The starting design was a 66-residue minibinder of two helices, lying against a DUF4287 domain-containing protein from Frigoribacterium.

Target sequence: MDGQGGDDRRRRPVISDARLASGTGRSSEQWFALLDGAGATRLSHAQIARLLVDEHEVPGWWAQSITVRYEQARGMRLPGQQPDGTFTVAVSRSLRGEPLELLDLSVERFAEFAGGAPHSTSRAAAHPTARWRLDGDVRLQLMVSPGAGGKCSVSLTQSRLRLPERVEPAREAMTRAFRVMGDRQN

Starting binder sequence: NNEEKLMEELEEFIEQYGFAMDAIEDAAEEIEDKEDREEFLEEMEKKLERMIDDFMEEFEEEMEEQ

Predicted complex (target, then binder):
Amino acid sequence: MDGQGGDDRRRRPVISDARLASGTGRSSEQWFALLDGAGATRLSHAQIARLLVDEHEVPGWWAQSITVRYEQARGMRLPGQQPDGTFTVAVSRSLRGEPLELLDLSVERFAEFAGGAPHSTSRAAAHPTARWRLDGDVRLQLMVSPGAGGKCSVSLTQSRLRLPERVEPAREAMTRAFRVMGDRQN
Amino acid sequence: NNEEKLMEELEEFIEQYGFAMDAIEDAAEEIEDKEDREEFLEEMEKKLERMIDDFMEEFEEEMEEQ
Repeated sequence: MDGQGGDDRRRRPVISDARLASGTGRSSEQWFALLDGAGATRLSHAQIARLLVDEHEVPGWWAQSITVRYEQARGMRLPGQQPDGTFTVAVSRSLRGEPLELLDLSVERFAEFAGGAPHSTSRAAAHPTARWRLDGDVRLQLMVSPGAGGKCSVSLTQSRLRLPERVEPAREAMTRAFRVMGDRQN
Repeated sequence: NNEEKLMEELEEFIEQYGFAMDAIEDAAEEIEDKEDREEFLEEMEKKLERMIDDFMEEFEEEMEEQ
């Protein structure tokens, strides 16, 4: 066995090329070749995504996914980098509980990490959220996404990070916040 | 570990979702008329909900195959 490949393995999508092909008609490599032929390395993110939607009828979320994969594969995008040049980083955990119960618990447990109560919440949404504004125009979002088997995906996201070297400290702080939350029994 | 890789893929999607939500909120603040602003937010949030619902469907199917 030759192993699992090079150092881009961490960023390879696990939602498979088979699902991509089933949903869009082409694998990643086929899409990349098509985009190369269209000169997509000279296009913006929005132009690439629009080309996929408008010319190839790719569903919206797949069009975004293909665009990001392409940009990363062609060196057009650093991990977490957004179209405005800022960085966004998320940490997620799968936790048992009802969505609004997990939202409320998380808001309480993250208060010290986040510096207080959220400035807004969206409890009625299909994916309940809470949002904070942090120092330096950084934004923090908590999102709870219902899943199967009595579990939810609970995500913390920091966005508007202005320097790439802020990404790993932000990831580590959010990882620590989840670890402190988990110290509660159950 | 495929579960860890799936969680990383969820994190990558959530990163894009968070940026989009920030952009939507900023655009909404540029709309002066309250009724127009609320309609804009409702429309954009519904579009994002469809995207995350579609993503979560595929994500959950991959998790079940673990």

All structures and outcomes here were computed, and none was measured at the bench.

The binder's first helix ran along the target's strands, hydrogen bonding to the backbone at Ala90 and Ser92. Farther along, binder Asp22, Glu25, Asp26 and Glu29 formed salt bridges with a cluster of target arginines: Arg131, Arg133, Arg139 and Arg160. The second helix stretched from the target's His127 loop, past Met143 and Ser145, to Ile15, Arg19 and Trp61. Each round made substitutions in the working design, the best one so far, and was compared with it.

## Round 1: E8Y

The predicted effect of E8Y on binding was essentially null. Binder position 8, in the first helix, had no lasting contact with the target as either glutamate or tyrosine, so the aromatic ring apparently found nothing to rest on. The substitution was not kept.

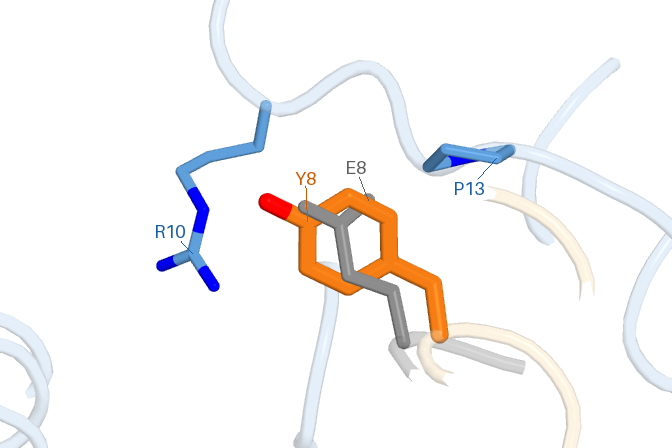
E8Y near target Arg10 and Pro13, with the old side chain gray, the new one orange and target residues blue. In every panel, a dashed line is a polar contact in that particular model; the discussion ignores those that don't recur across predictions.

## Round 2: E8P and M21W

With E8P and M21W together, predicted binding stayed about flat. In the first helix, Pro8 took over the contact with target Pro13 from binder Glu9, and Trp21 lay against target Arg131, which methionine had only grazed. Binder Glu3 also paired with target Lys151. Proline tends to strain a helix, so gains and costs may have cancelled. Neither substitution was kept.

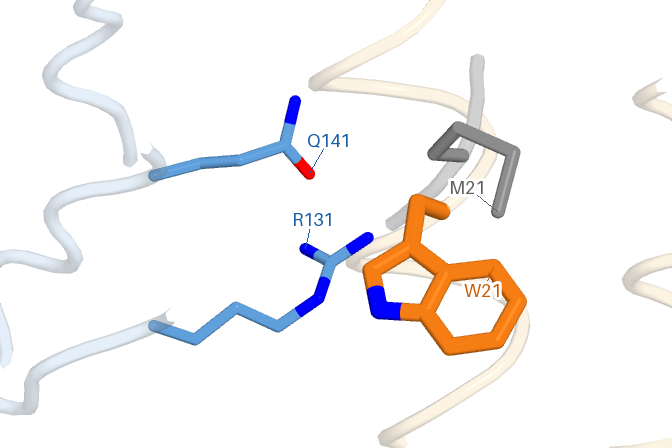
M21W with target Arg131 and Gln141.

## Round 3: M56S

M56S was a large computed regression from the working design. Met56, in the binder's second helix, had rested against target Ser145, and with serine the binder could no longer be placed reliably. A long nonpolar side chain probably filled space that a short hydroxyl could not. Methionine stayed.

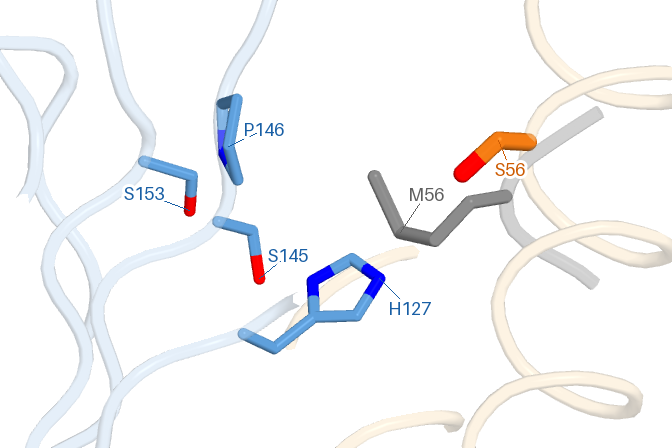
M56S with target His127, Ser145, Pro146 and Ser153.

## Round 4: F59L

After F59L, the binder was predicted to lose affinity. Phe59, one turn farther along, had only brushed target Ile15 and Ser153, yet the leucine variant had no dependable docked position. Such light contacts hardly explain the loss, although the ring may have supported the binder's own packing. Phenylalanine was retained.

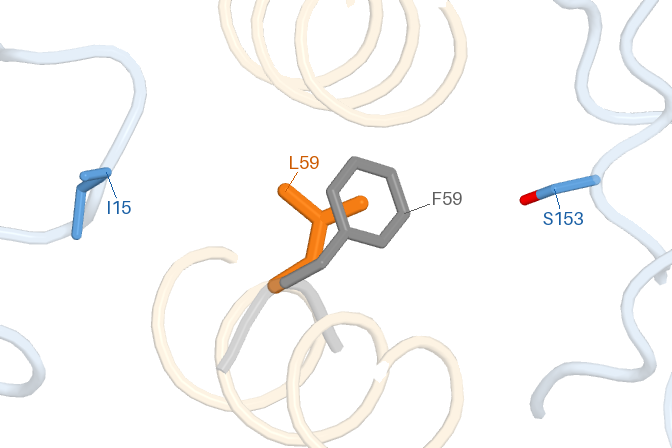
F59L with target Ile15 and Ser153.

## Round 5: E15Y

Relative to the working design, E15Y seemed in the model to strongly disfavor complex formation. Binder Glu15, in the first helix, had lain along target Thr88, Val89 and Ala90, hydrogen bonding to the backbone of Ala90. The tyrosine variant's placement was uncertain. A carboxylate suits an exposed backbone amide, whereas a bulky ring probably could not fit the same way. Glutamate stayed.

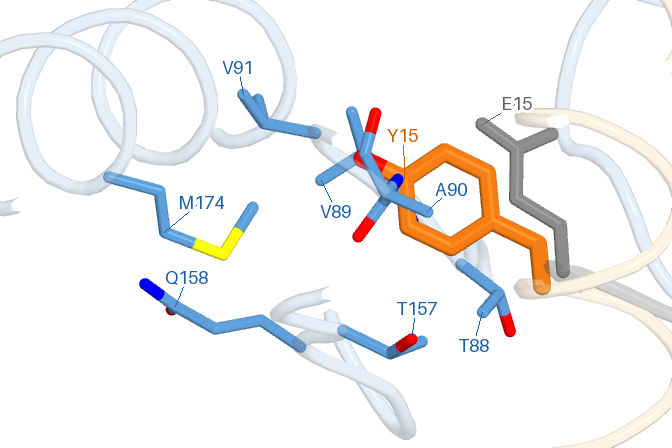
E15Y, with the variant laid onto the earlier design's pose, beside target Thr88, Val89, Ala90 and Val91.

## Round 6: Q16H, E49V and E61W

The combined effect of Q16H, E49V and E61W on predicted binding was sharply unfavorable. Binder Gln16 had merely skimmed target Val68 and Gln82. In the second helix, Glu49 had touched target Ala126, and Glu61 had formed a salt bridge with target Arg19. No trustworthy complex emerged, so the damage could not be traced to any one substitution. All were dropped.

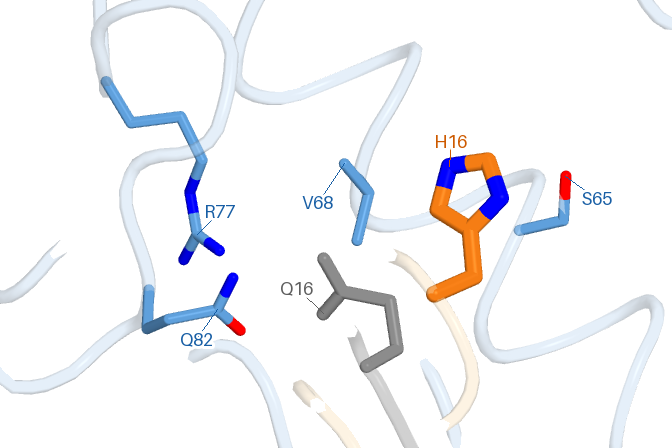
Q16H with target Ser65, Val68, Arg77 and Gln82.

## Round 7: M7E, M51F and D53S

For M7E, M51F and D53S, predicted binding was down. Binder Met7 had leaned on target Ser92 and Arg93, Met51 on target Trp61 and Gln64, and Asp53 had hydrogen bonded to target His127. The variant's docking was unresolved. Added charge, added bulk or a shortened polar side chain could each have contributed, and the set was discarded.

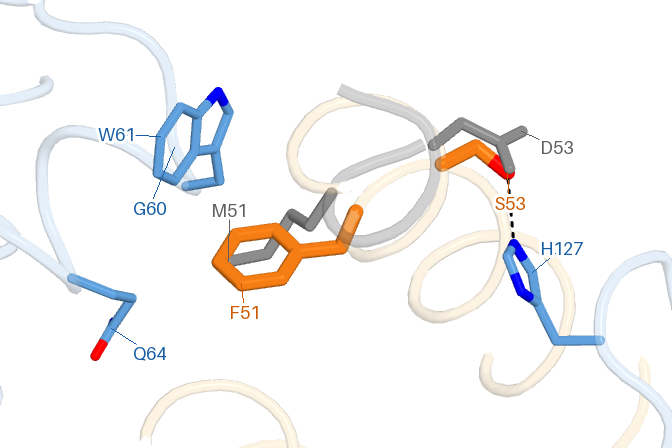
M51F and D53S with target Gly60, Trp61, Gln64 and His127.

## Round 8: D22R

D22R marked a steep computed decline from the working design. Binder Asp22 had formed a salt bridge with target Arg139 and a hydrogen bond with target Ser159. With arginine, the model could not settle on a binding arrangement. A long cation facing the arginine cluster probably replaced attraction with repulsion and crowding. Aspartate stayed.

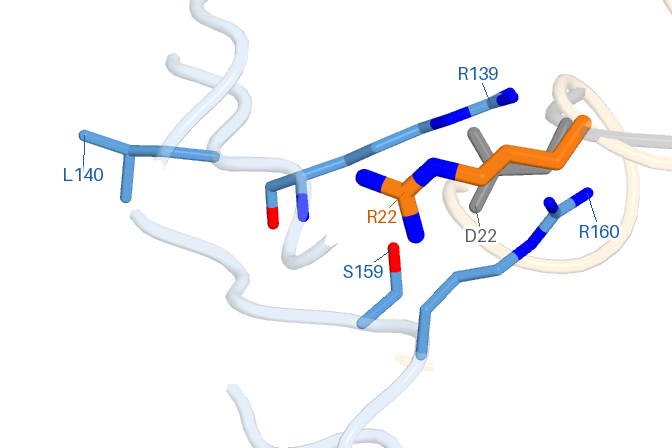
D22R, with the variant laid onto the earlier design's pose, beside target Arg139, Leu140, Ser159 and Arg160.

## Round 9: G18A

After G18A, the binder showed a predicted gain in affinity. Gly18, in the first helix, had made no persistent target contact, whereas the alanine methyl group met target Thr157. Elsewhere, binder Glu25 gained a salt bridge to target Arg133, and binder Phe55 left target Trp61. Alanine probably filled a small gap, and it also favors a helix more than glycine does. This variant became the working design.

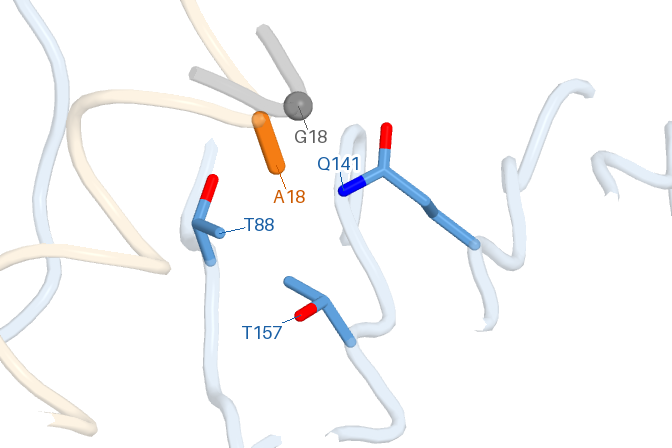
G18A with target Thr88, Gln141 and Thr157.

## Round 10: F19Y

F19Y seemed to leave modelled complex formation about where it was. At binder position 19, either ring sat against the target loop of Gln82, Pro83 and Asp84, and the added hydroxyl gained no hydrogen bond to the target. The shared ring appeared to do the work. Phenylalanine was retained.

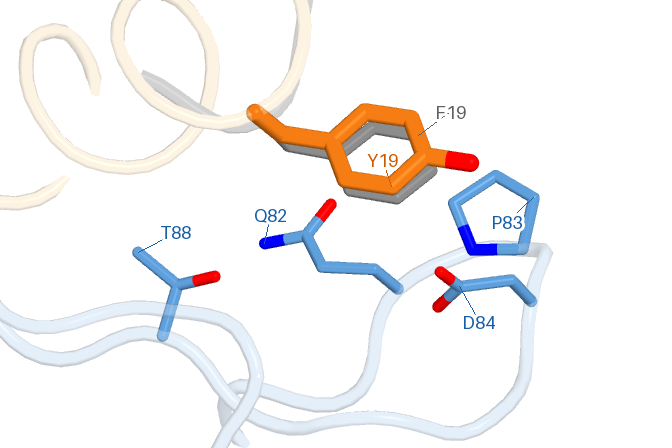
F19Y with target Gln82, Pro83, Asp84 and Thr88.

## Round 11: K5M, E9K and I52A

K5M, E9K and I52A together had little net effect on predicted binding. Binder Met5 reached target Val14 and Ile15. Lys9 gave up glutamate's hydrogen bonds to the backbone of those residues and bonded instead to target Ser65 and the backbone of Trp61. Ala52 kept target His127 but lost Met143. Contacts seemed to have been traded without profit, and nothing was carried forward.

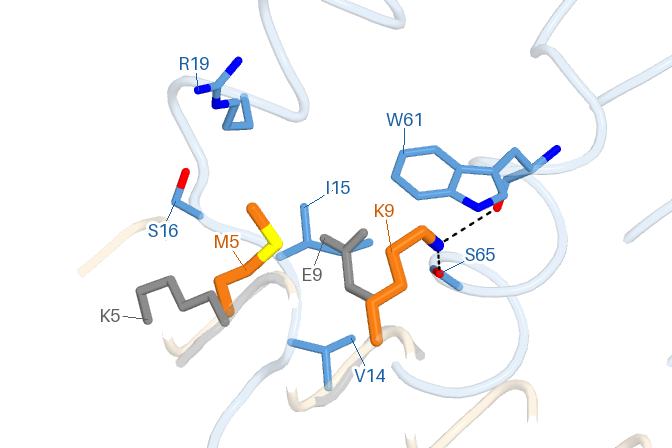
E9K and K5M, with the old binder laid onto the new pose, near target Val14, Ile15, Trp61 and Ser65.

## Round 12: D53Q

With D53Q, predicted binding was roughly level. Binder Asp53 had hydrogen bonded to target His127, while glutamine made only glancing contact, suggesting that this bond contributed little. The working design was unchanged.

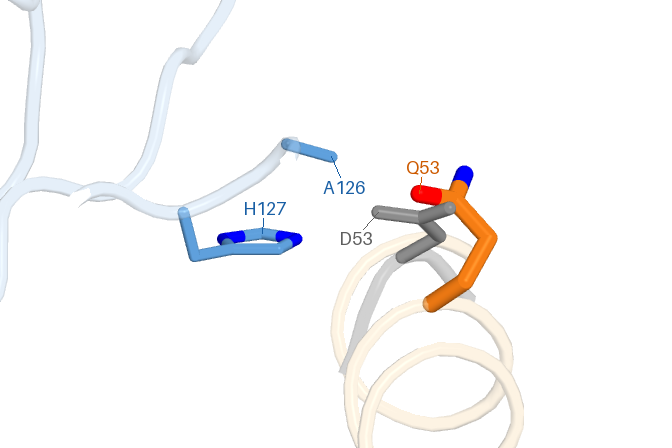
D53Q with target Ala126 and His127.

## Round 13: E49Q and E60N

E49Q with E60N was a computed improvement on the working design. Binder Glu49 had been hydrogen bonded to the backbone of target Ala126. Gln49 bonded to the backbone of target His127 instead, lying against that residue and Ala125. Farther along the second helix, Asn60 exchanged glutamate's contact with target Gly147 for a hydrogen bond to the backbone of Pro146. Binder Glu45 also gained a bond to target Ser122.

Unlike carboxylates, amides can donate hydrogen bonds to backbone carbonyls, which may explain the gain. Neither substitution was tested alone, and both were carried forward.

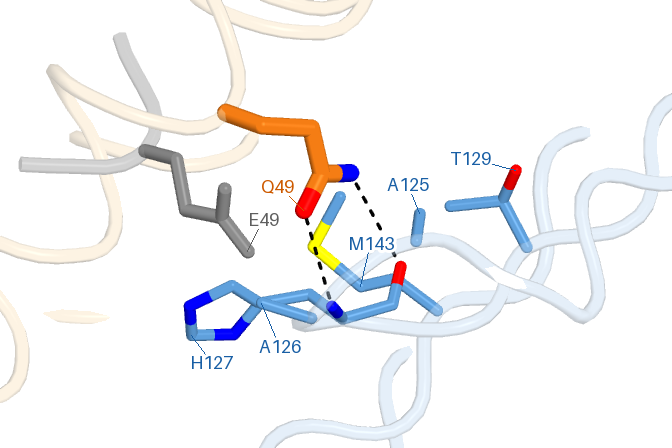
E49Q with target Ala125, Ala126, His127, Thr129 and Met143.

## Round 14: E11N, I52V and D54V

After E11N, I52V and D54V, the binder was expected to gain affinity. Binder Glu11 had hydrogen bonded to the backbone of target Ser92. Asn11 kept that link and added bonds to the Ser92 side chain and the Ala90 backbone, as suits an amide that both donates and accepts. Val52 preserved isoleucine's contacts with target His127 and Met143, and binder position 54 had no regular target contact before or after. Asparagine was a plausible source of the gain but was not isolated. All three entered the working design.

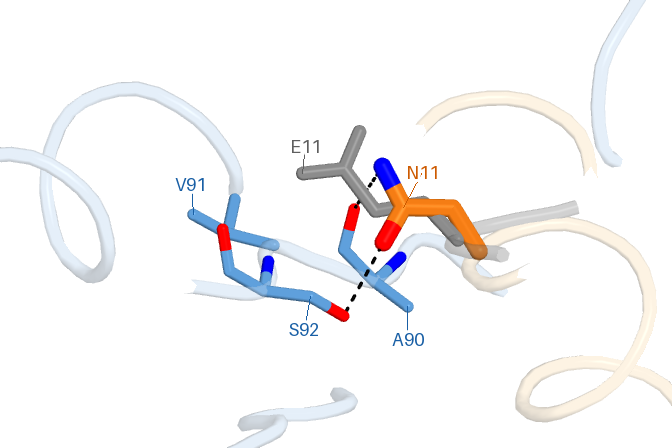
E11N with target Ala90, Val91 and Ser92.

## Round 15: E9A, L10E and D22E

Together, E9A, L10E and D22E appeared to weigh heavily against the modelled complex, and the binder shifted position. Binder Ala9 lost target Ile15, and Glu10 traded leucine's packing on target Ser92 for a hydrogen bond to Ser153. Glu22 kept the salt bridge to target Arg139 but lost aspartate's links to Arg131, Ser159 and Arg160. Binder Asn11 also let go of the target's Ala90 backbone. The longer acid or the new charge at position 10 may have displaced the helix, but their effects could not be separated. None was kept.

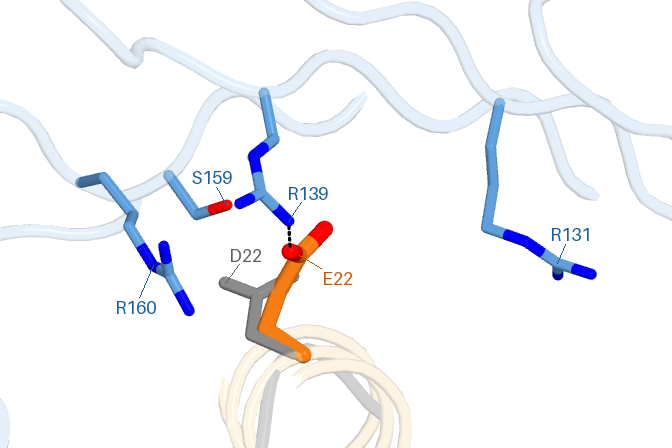
D22E with target Arg131, Arg139, Ser159 and Arg160.

## Round 16: Q49R

The predicted effect of Q49R on binding was unfavorable. Binder Arg49 still touched target Ala125 but lost glutamine's packing and backbone bond at His127. It bonded to target Ser122 instead, while binder Glu45 lost that same partner. The longer side chain seemed to overreach the loop and displace a useful neighbor. Glutamine stayed.

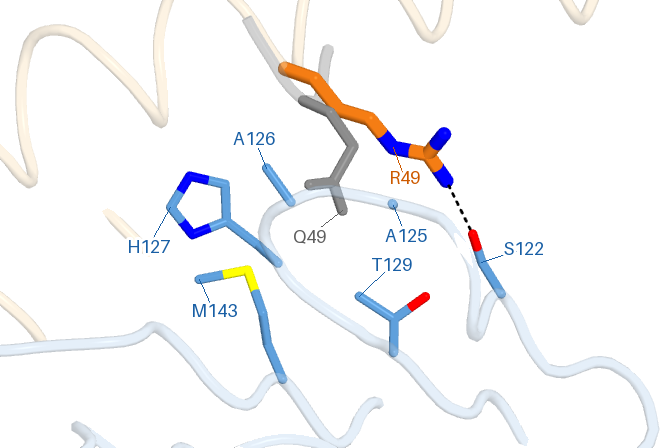
Q49R with target Ser122, Ala125, Ala126 and His127.

## Round 17: Y17N, F19Y and E61A

For Y17N, F19Y and E61A, predicted binding held about steady. Binder Asn17 replaced tyrosine's packing on target Gln141 and Met143 with a hydrogen bond to Gln141, perhaps an even exchange. Tyr19 again matched phenylalanine's loop contacts. Binder Glu61 had by now disengaged from the target, and alanine made no contact either. The set was not adopted.

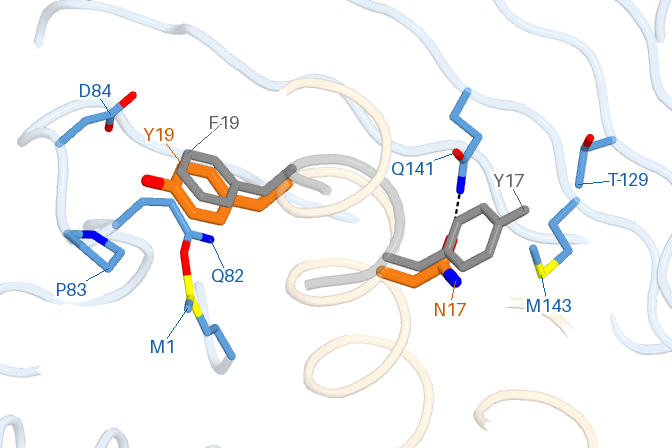
F19Y and Y17N with target Gln82, Pro83, Asp84, Gln141 and Met143.

## Round 18: E9A, N11S and Y17V

E9A, N11S and Y17V brought no clear computed change from the working design. Binder Ala9 touched target Trp61 instead of Ile15. Ser11 kept the hydrogen bonds to target Ser92 but not to Ala90, and Val17 scarcely reached target Gln141 and Met143. These smaller side chains were tolerated together, which suggested that E9A alone had not caused the decline in round 15. None was kept.

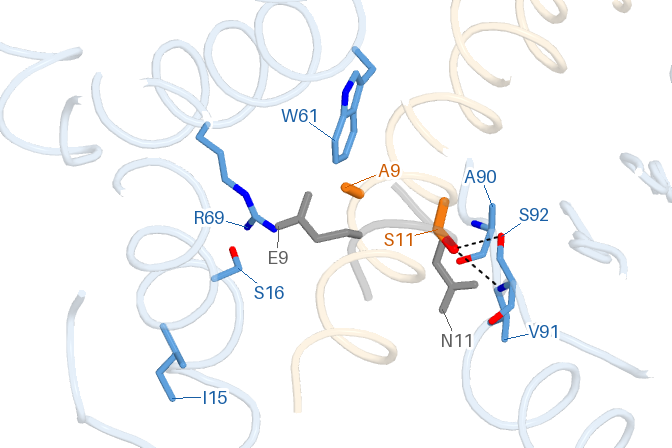
N11S and E9A with target Ile15, Trp61, Ala90, Val91 and Ser92.

## What the target wants from a binder

The best design came from round 14 and carried E11N, G18A, E49Q, I52V, D54V and E60N. Its predicted binding was far better than that of the start, and its interface was modelled with confidence.

Final binder sequence: NNEEKLMEELNEFIEQYAFAMDAIEDAAEEIEDKEDREEFLEEMEKKLQRMVDVFMEEFNEEMEEQ

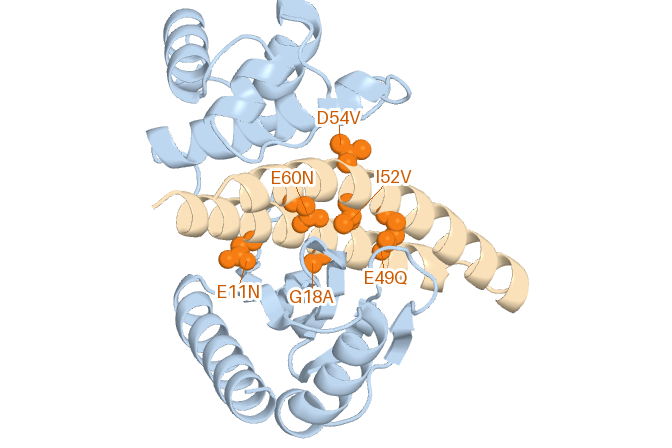
The final complex, with the target pale blue, the binder pale orange and side chains that differ from the start as orange spheres.

On the binder's first helix, the predictions favored a compact hydrogen-bonding side chain at 11 and glutamate at 15, both engaging the target strand from Ala90 to Ser92. They favored alanine over glycine at 18, against target Thr157, and accepted phenylalanine or tyrosine at 19. Aspartate was preferred at 22, facing the target's arginine cluster alongside the acids at 25, 26 and 29, which were never varied.

On the second helix, the predictions favored methionine at 56, against target Ser145, and phenylalanine at 59, near target Ile15. Amides at 49 and 60, introduced together, bonded to the target backbone at His127 and Pro146. Binder positions 8, 9, 17 and 52 appeared more tolerant, although mostly in combinations, as did 53 to glutamine.

The predictions argued against arginine at binder position 22 or 49, tyrosine at 15, serine at 56 and leucine at 59. Less certainly, they warned against pairing a longer acid at 22 with a charge at 10.